Engineer: What surface does this nanobody cover on the Phycicoccus Fur family ferric uptake regulator, and what are the sequences?

Target: MNPAVGYLTHLADQEGVTPIHNHEPSFWLRARLVDLHSRWNTGRMLTCRHVLTQPGGVFITALWLPEVMVCTSCAVDALRLPAAADLTCDRCSAPDPKTRAVAVDEQGVIVTFGLCPDCYRREMPA

Starting binder: QVQLQESGGGLVQAGGSLRLSCAASGRIDDSYTMGWFRQAPGKEREFVATIIWSSGKTYYTDSVKGRFTISRDNAKNTVYLQMNSLKPDDTAVYYCAARRGRGLYIRSPSEYDYWGQGTQVTVSS

Folding the sequences together gives this model.
Amino acid sequence: MNPAVGYLTHLADQEGVTPIHNHEPSFWLRARLVDLHSRWNTGRMLTCRHVLTQPGGVFITALWLPEVMVCTSCAVDALRLPAAADLTCDRCSAPDPKTRAVAVDEQGVIVTFGLCPDCYRREMPA
Amino acid sequence: QVQLQESGGGLVQAGGSLRLSCAASGRIDDSYTMGWFRQAPGKEREFVATIIWSSGKTYYTDSVKGRFTISRDNAKNTVYLQMNSLKPDDTAVYYCAARRGRGLYIRSPSEYDYWGQGTQVTVSS
């Protein structure tokens, strides 16, 4: 069982983050995930110490801060955005008051990002 | 800027009900997440309930599920917390909080930028 899938359920049930199934990610999302994997494979990540001490833990990164990967306990502070930045869609860069937090499981890492309603529709499976 | 003012607190016997109100000075729109937190003496401020304005979806801490209901009135710029079947353990100062933006951890007080002054709820045994 992938513990990141369990954590996605927690985020949906308890924190209001909408999971997106990415078994067929859009071209945009695929490109972002490729960039993240490049960072992970070359070690160009800033991490909390818990990433090193909890090898089986759930880790999280954000498309607005792709150079940072932290455990779920550190994420509250490490991934926090000012309110104005939280209104900006990570896909189209436009501010939108209805921008929502979403997340995917990418090989055991939670990747979160914000989408305006139009971009959310583009990222949802048909 | 949003300013928040709680009302409706007071003293109530165990098993009783109270309804808290949180009036906002600015318009609350779909960009907001609104919530209630509480703090008992000697304890950390804890999550009670949150409502996401755009979807209307609500979230509750386990100890209040089935007893408390968060709701909103868009016309009055007001969020409510209906508290039924009150217990002495519910005694606390209740704070209304708001965040503009999507927020990732809506149960965390650190995610909220706007806070009311608090209203005391005391539940006698």
């Amino acid at each position: 069982m992938n513990p990141a899938v369990g954590y996605l359920t927690h985020l949906a049930d308890q924190e209001g983050v909408t999971p997106i199934h990415n078994h067929e990610p859009s071209f945009w999302l695929r490109a972002r995930l490729v960039d993240l994997h490049s960072r992970w494979n070359t070690g160009r990540m800033l991490t909390c110490r818990h990433v090193l001490t909890q090898p089986g833990g759930v880790f999280i990164t954000a498309l607005w801060l792709p150079e940072v990967m932290v455990c779920t306990s550190c994420a509250v502070d490490a991934l926090r955005l000012p309110a104005a930045a939280d209104l900006t869609c990570d896909r189209c860069s436009a501010p939108d008051p209805k921008t929502r937090a979403v997340a995917v499981d990418e090989q055991g890492v939670i990747v979160t990002f914000g989408l305006c309603p139009d971009c959310y529709r583009r990222e949802m499976p048909a | 800027q949003v300013q928040l003012q709680e009302s409706g607190g007071g003293l109530v016997q165990a098993g009783g009900s109270l309804r808290l109100s949180c009036a906002a000075s600015g318009r609350i729109d779909d960009s907001y997440t609104m919530g209630w937190f509480r703090q008992a003496p000697g304890k950390e401020r804890e999550f009670v309930a949150t409502i996401i304005w755009s979807s209307g979806k609500t979230y509750y801490t386990d100890s209040v599920k089935g007893r408390f209901t968060i709701s909103r009135d868009n016309a009055k710029n007001t969020v409510y917390l209906q508290m039924n079947s009150l217990k002495p353990d519910d005694t606390a100062v209740y704070y209304c909080a708001a965040r503009r933006g999507r927020g990732l951890y809506i149960r965390s007080p650190s995610e909220y930028d706007y806070w009311g002054q608090g209203t005391q709820v005391t539940v006698s045994s």

Analyst: It spans an N-terminal helix, a later helical stretch, and nearby strands and loops, mostly using CDR3. Binder Y105 lies against target L11, A75 and V76, while binder R102 reaches between target W64, D86 and D90. Numbering is sequential along each chain, without an antibody scheme. All structures and binding effects here are computed, not measured.

Engineer: What's the likely effect of Y59F/R102Y/E111D?

Analyst: Likely a loss in binding. In CDR2, F59 keeps its contacts, and in CDR3, D111 adds a backbone hydrogen bond to target R80. But Y102 gives up arginine's salt bridge to target D90 and hydrogen bonds to the D86 and T88 backbone, plausibly the main cost. The starting design remains the baseline.

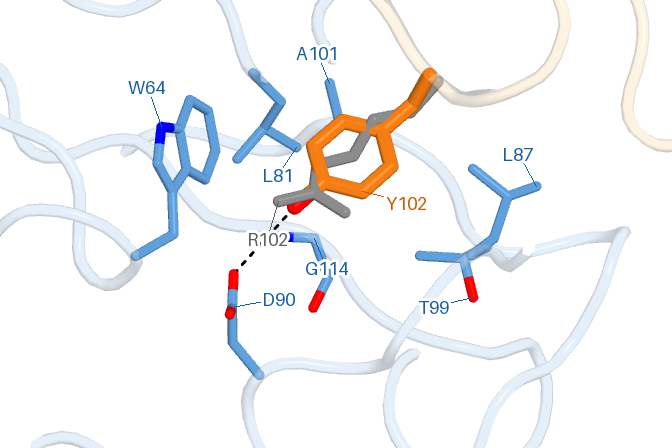
R102Y near target W64, D90 and G114, with the old side chain gray, the new one orange and target residues blue. Throughout, dashed lines are the polar contacts of just the one model drawn; some don't hold up in repeat predictions, and the text doesn't count them.

Engineer: Would I52D/S108F make a stronger or weaker binder?

Analyst: Weaker, by prediction. F108 in CDR3 settles against target V76, but D52 in CDR2 finds no lasting partner, and binder D30 stops packing against target K98. Either replacement could be responsible.

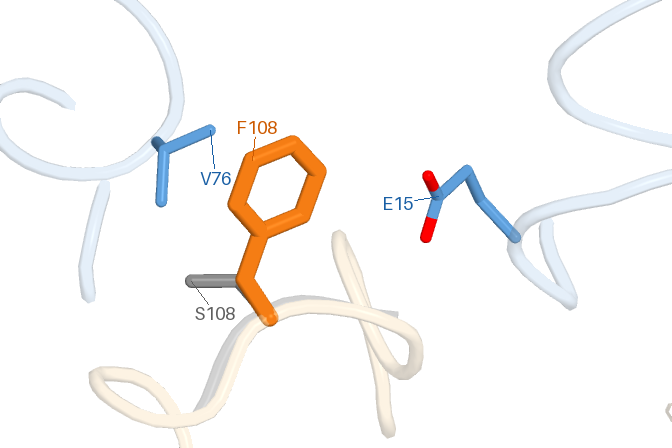
S108F with target E15 and V76.

Engineer: What would you expect from Y59V/Y105P?

Analyst: Expect much weaker binding, with no reliable docking. Y59 covered target D13, Q14 and G16, while Y105 hydrogen-bonded to target Y7 and filled a greasy patch. Both aromatic rings go, and proline may also distort CDR3.

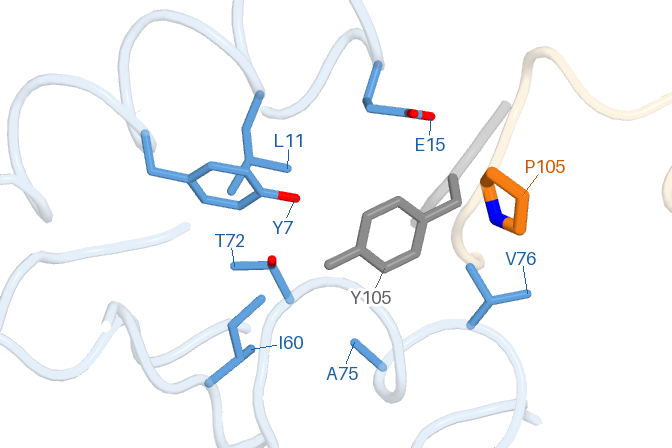
Y105P with target Y7, L11, A75 and V76.

Engineer: Would R102G/R107P help the binder engage?

Analyst: No, it should hinder engagement severely, and the placement becomes uncertain. Glycine removes the side chain reaching target D90, and proline removes the CDR3 arginine that hydrogen-bonded to target Q14. This step can't separate them.

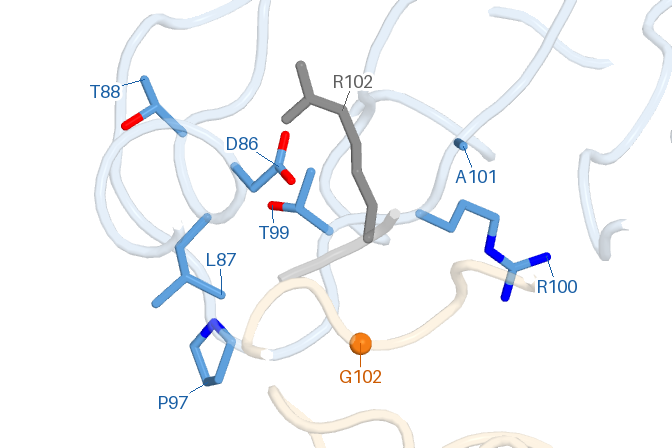
R102G laid onto the earlier pose, near target D86, T88 and T99.

Engineer: Is I52R/Y105F/E111R expected to enhance or reduce affinity?

Analyst: Expected to enhance it. R52 hydrogen-bonds to the backbone of target T99, where isoleucine only grazed G16. F105 loses the bond to target Y7 but keeps A75 and V76 and pairs backbones with E15. R111 bonds to target V76's backbone, despite the like charge of R80 nearby. No single replacement can be credited, and all three enter the baseline.

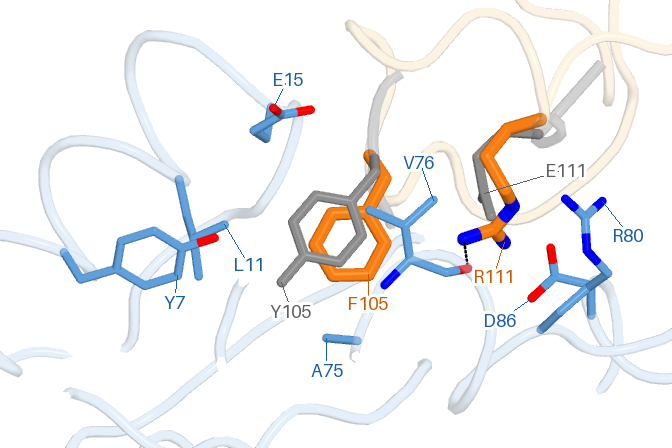
Y105F and E111R with target Y7, E15, V76 and R80.

Engineer: What's F105M likely to do?

Analyst: Likely a large loss, leaving no dependable pose. Methionine is hydrophobic too, so the patch at target A75 and V76 seems to need a rigid, flat ring.

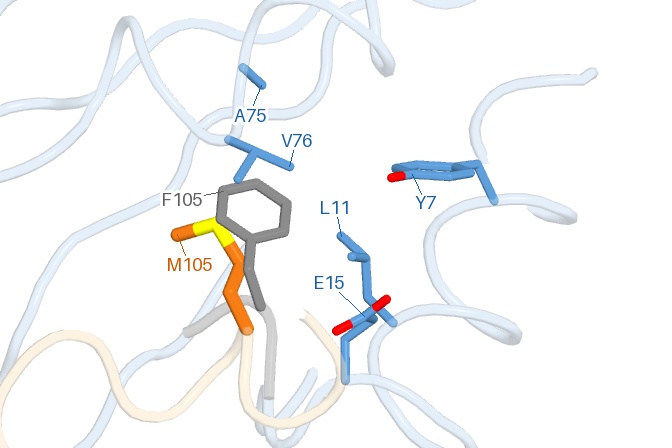
F105M laid onto the earlier pose, near target L11, A75 and V76.

Engineer: Stronger or weaker with R102K/I106L/S110D?

Analyst: Far weaker in the prediction, which finds no convincing placement. Lysine has fewer hydrogen-bond donors than arginine, leucine reshapes the side chain against target Q14 and E15, and aspartate adds charge where CDR3 meets target R80. Any could contribute.

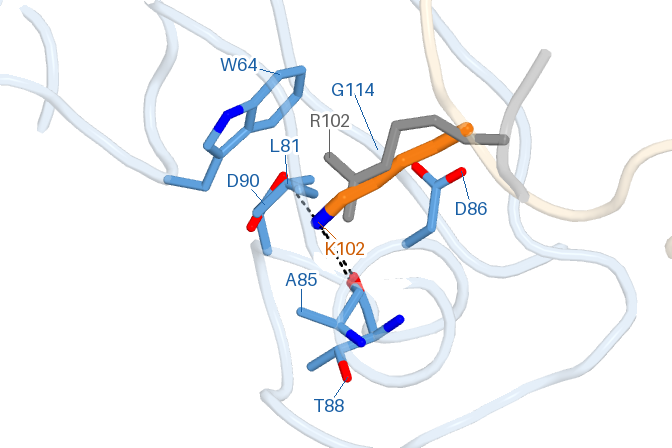
R102K with target W64, D86 and D90.

Engineer: What should I expect from D30T/F105L/I106A?

Analyst: Expect much weaker binding and no trustworthy pose. Threonine can't keep CDR1's salt bridge to target K98, and alanine offers less to target Q14 and E15. Losing the ring at 105 echoes the methionine result, though it isn't isolated here.

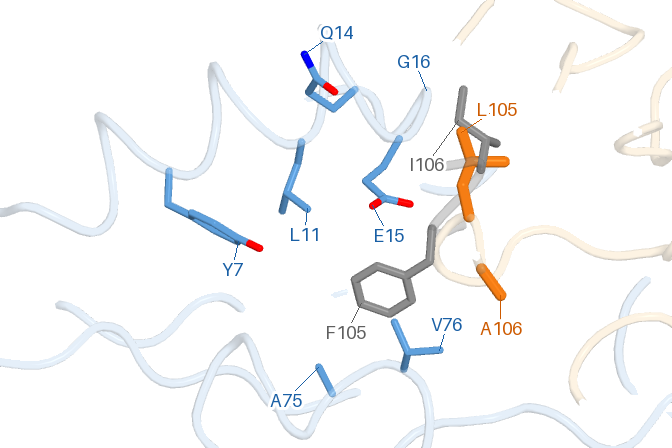
F105L and I106A with target Q14, E15, A75 and V76.

Engineer: Should S54Q/L104Y help engagement?

Analyst: No, it should hinder it badly. Q54 in CDR2 only brushes target K98, as serine did. Y104 in CDR3 keeps target W64 and A101 and adds T112, while binder R52 loses its bond to target T99. Crowding is possible, but the contacts don't explain so large a drop.

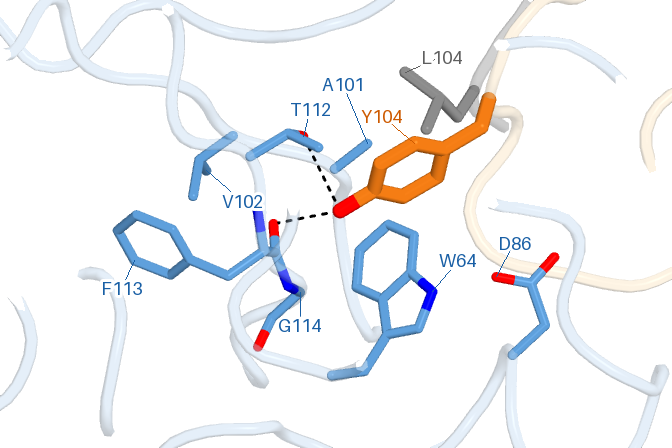
L104Y with target W64, A101 and T112.

Engineer: Is G101A affinity-enhancing or affinity-reducing?

Analyst: Expected to be strongly reducing, with no clear binding arrangement. This CDR3 glycine hardly contacts target D86, L87 and T99. It may allow a backbone turn or close fit that positions binder R102, and even a methyl group could spoil that.

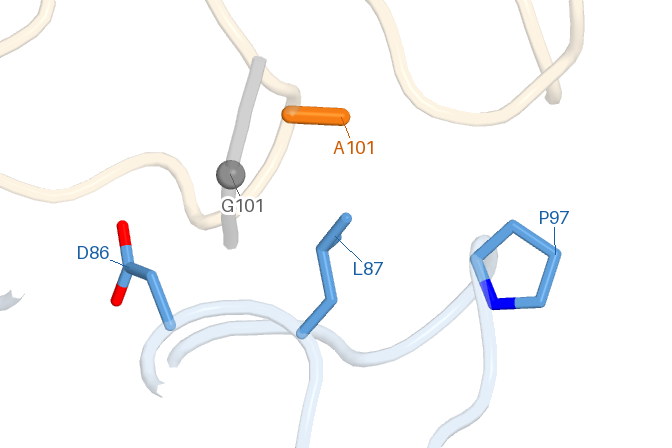
G101A laid onto the earlier pose, near target D86, L87 and P97.

Engineer: What's the likely effect of R107P alone?

Analyst: Likely no real change, so the baseline stands. Proline loses the hydrogen bonds to target Q14 and E15 but still rests against both, and binder R100 picks up target A83 and L87. That points to R102G as the trouble in the earlier pair, although the baseline has since changed.

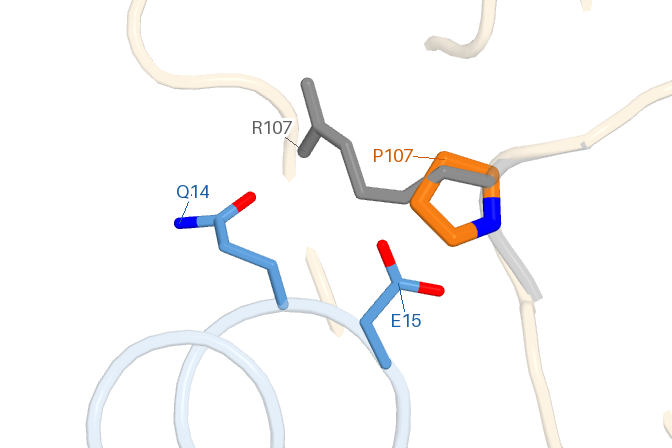
R107P with target Q14 and E15.

Engineer: Would you call S108R stronger or weaker?

Analyst: Predicted stronger, and it joins the baseline. Arginine keeps serine's contact with target V76 and adds a salt bridge to E15, while binder F105 and I106 gain packing on target E15 and G16. A long, positive side chain seems to suit this spot, reaching past the valine to the acid.

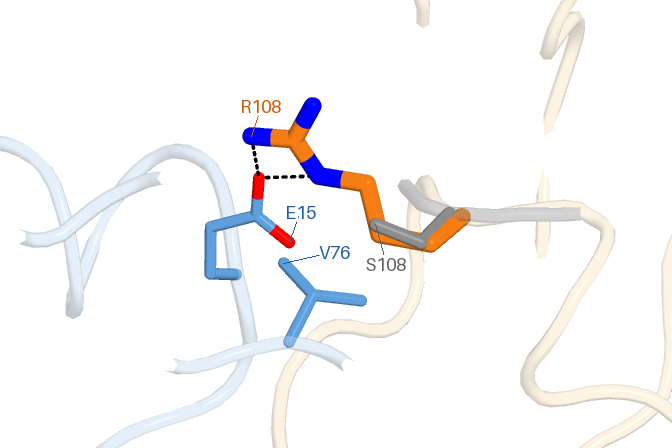
S108R with target E15 and V76.

Engineer: What would you expect from R102K by itself?

Analyst: Expect far weaker binding, with no settled pose. Arginine forms salt bridges with target D86 and D90 and hydrogen-bonds to the backbone of A85, D86 and T88. Lysine keeps the charge, so the likely requirement is arginine's flat guanidinium group, which donates in several directions at once.

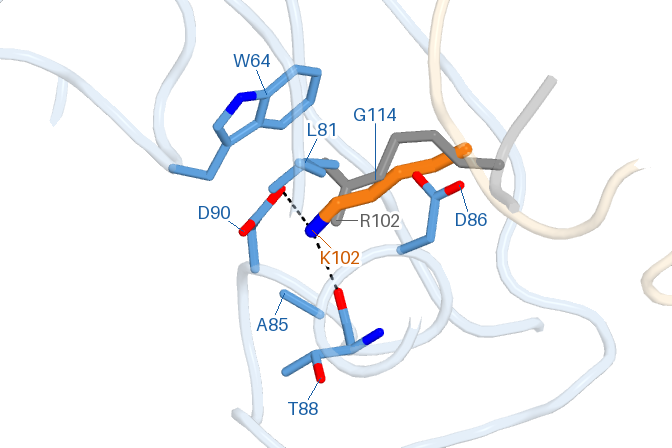
R102K with target A85, D86, T88 and D90.

Engineer: Would L104G/F105W help it engage?

Analyst: Yes, it should help, and both go into the baseline. G104 gives up leucine's packing on target W64 and A101. W105 leaves target A75 but keeps V76 and reaches L11, V17 and T112, while binder I106 also pairs backbones with target E15. Glycine may make room for the larger ring, but neither replacement appears alone.

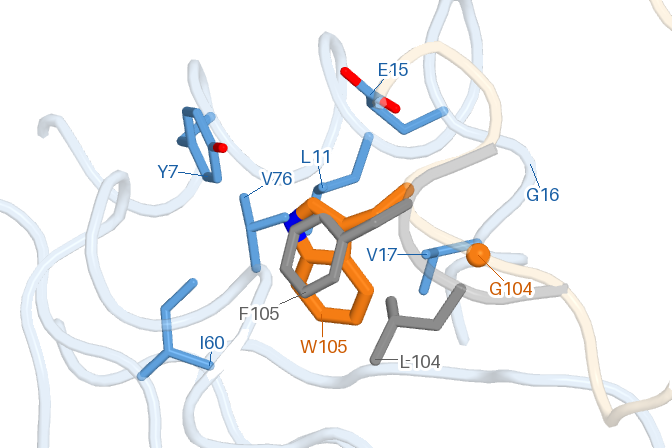
L104G and F105W with target L11, E15, V17 and V76.

Engineer: Is R52K/G101P/D113L expected to enhance or reduce affinity?

Analyst: Expected to reduce it sharply. K52 loses the bond to target T99, and L113 in CDR3 trades a salt bridge with target R80 for packing on A83. P101 touches target L87 but replaces a seemingly important glycine. CDR1 also loses packing on target K98 and L87, so the blame is hard to divide.

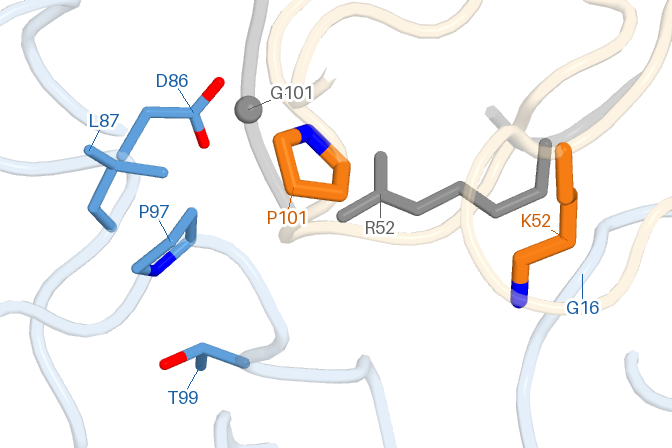
R52K and G101P with target G16, L87 and T99.

Engineer: What's the likely effect of S110Y?

Analyst: Likely a loss. Tyrosine packs against target V76 and keeps the backbone bond to R80, but serine's hydrogen bond to D77 disappears. Binder R111 also loses its bond to target V76 and its packing on R80. A small polar residue appears to fit better.

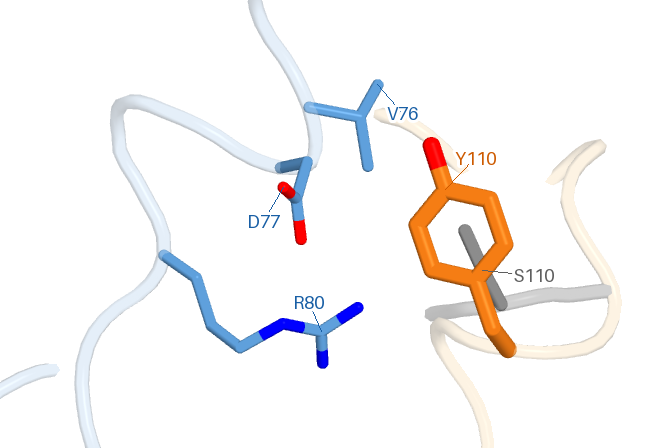
S110Y with target V76, D77 and R80.

Engineer: Stronger or weaker with S31A/R102Y?

Analyst: Much weaker, as modelled. A31 in CDR1 keeps target P97 but loses L87. Y102 preserves the packing and hydrogen-bonds to target D90, yet forfeits both salt bridges and most bonds to the backbone. Filling that pocket is probably not enough.

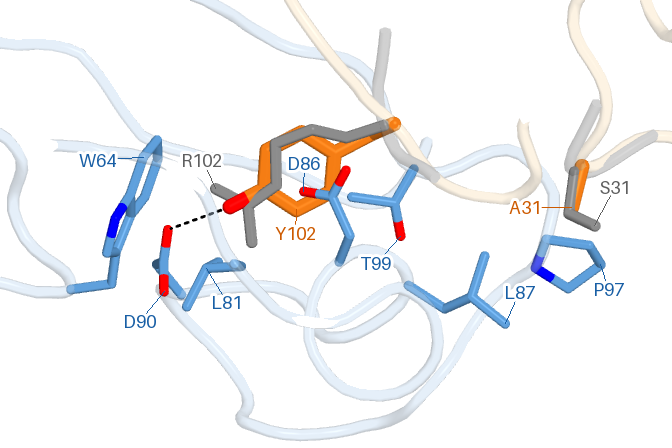
S31A and R102Y with target W64, D86, L87, D90 and P97.

Engineer: What would you expect from G103R?

Analyst: Expect much weaker binding. Glycine only skimmed target D86 and A101, whereas R103 takes over the pocket at W64, D86 and D90, displacing binder R102 toward target K98 and T99. The arginines seem to compete for one site, perhaps straining the loop.

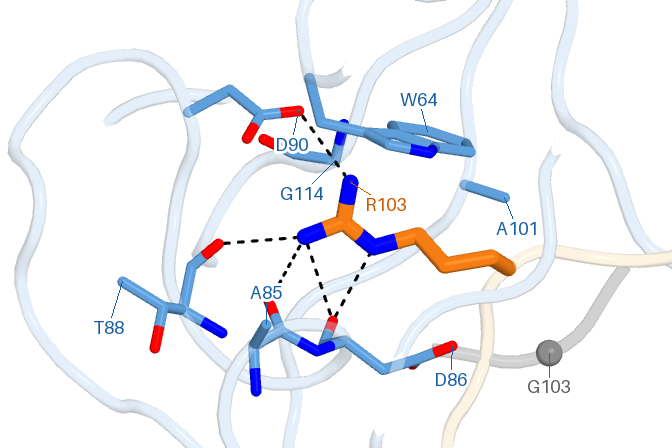
G103R with target W64, D86, T88 and D90.

Engineer: Which design comes out best, and what does this target want?

Analyst: The best carries I52R/L104G/Y105W/S108R/E111R, with a confidently modelled interface and far better predicted binding than the start.

Final binder: QVQLQESGGGLVQAGGSLRLSCAASGRIDDSYTMGWFRQAPGKEREFVATIRWSSGKTYYTDSVKGRFTISRDNAKNTVYLQMNSLKPDDTAVYYCAARRGRGGWIRRPSRYDYWGQGTQVTVSS

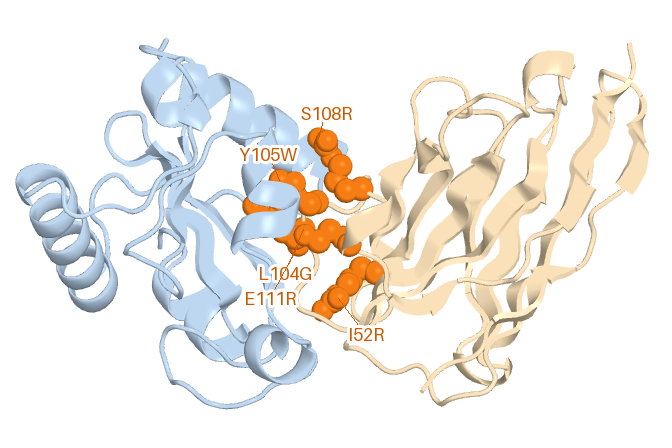
The whole final complex, target pale blue and binder pale orange, with side chains that differ from the start as orange spheres.

The predictions favor two CDR3 anchors: arginine at 102 in the acidic pocket of target D86 and D90, and an aromatic ring at 105 against target L11, V17 and V76, best as tryptophan paired with glycine at 104. They also favor glycines at 101 and 103, arginine at 108 for target E15, and serine at 110 for target D77. Binder R52 and R111 bond to the target backbone, though their benefit appears only in combination, and position 107 tolerates proline. The predictions argue against lysine, tyrosine or glycine at 102, nonaromatic residues at 105, side chains at 101 or 103, and bulk at 110.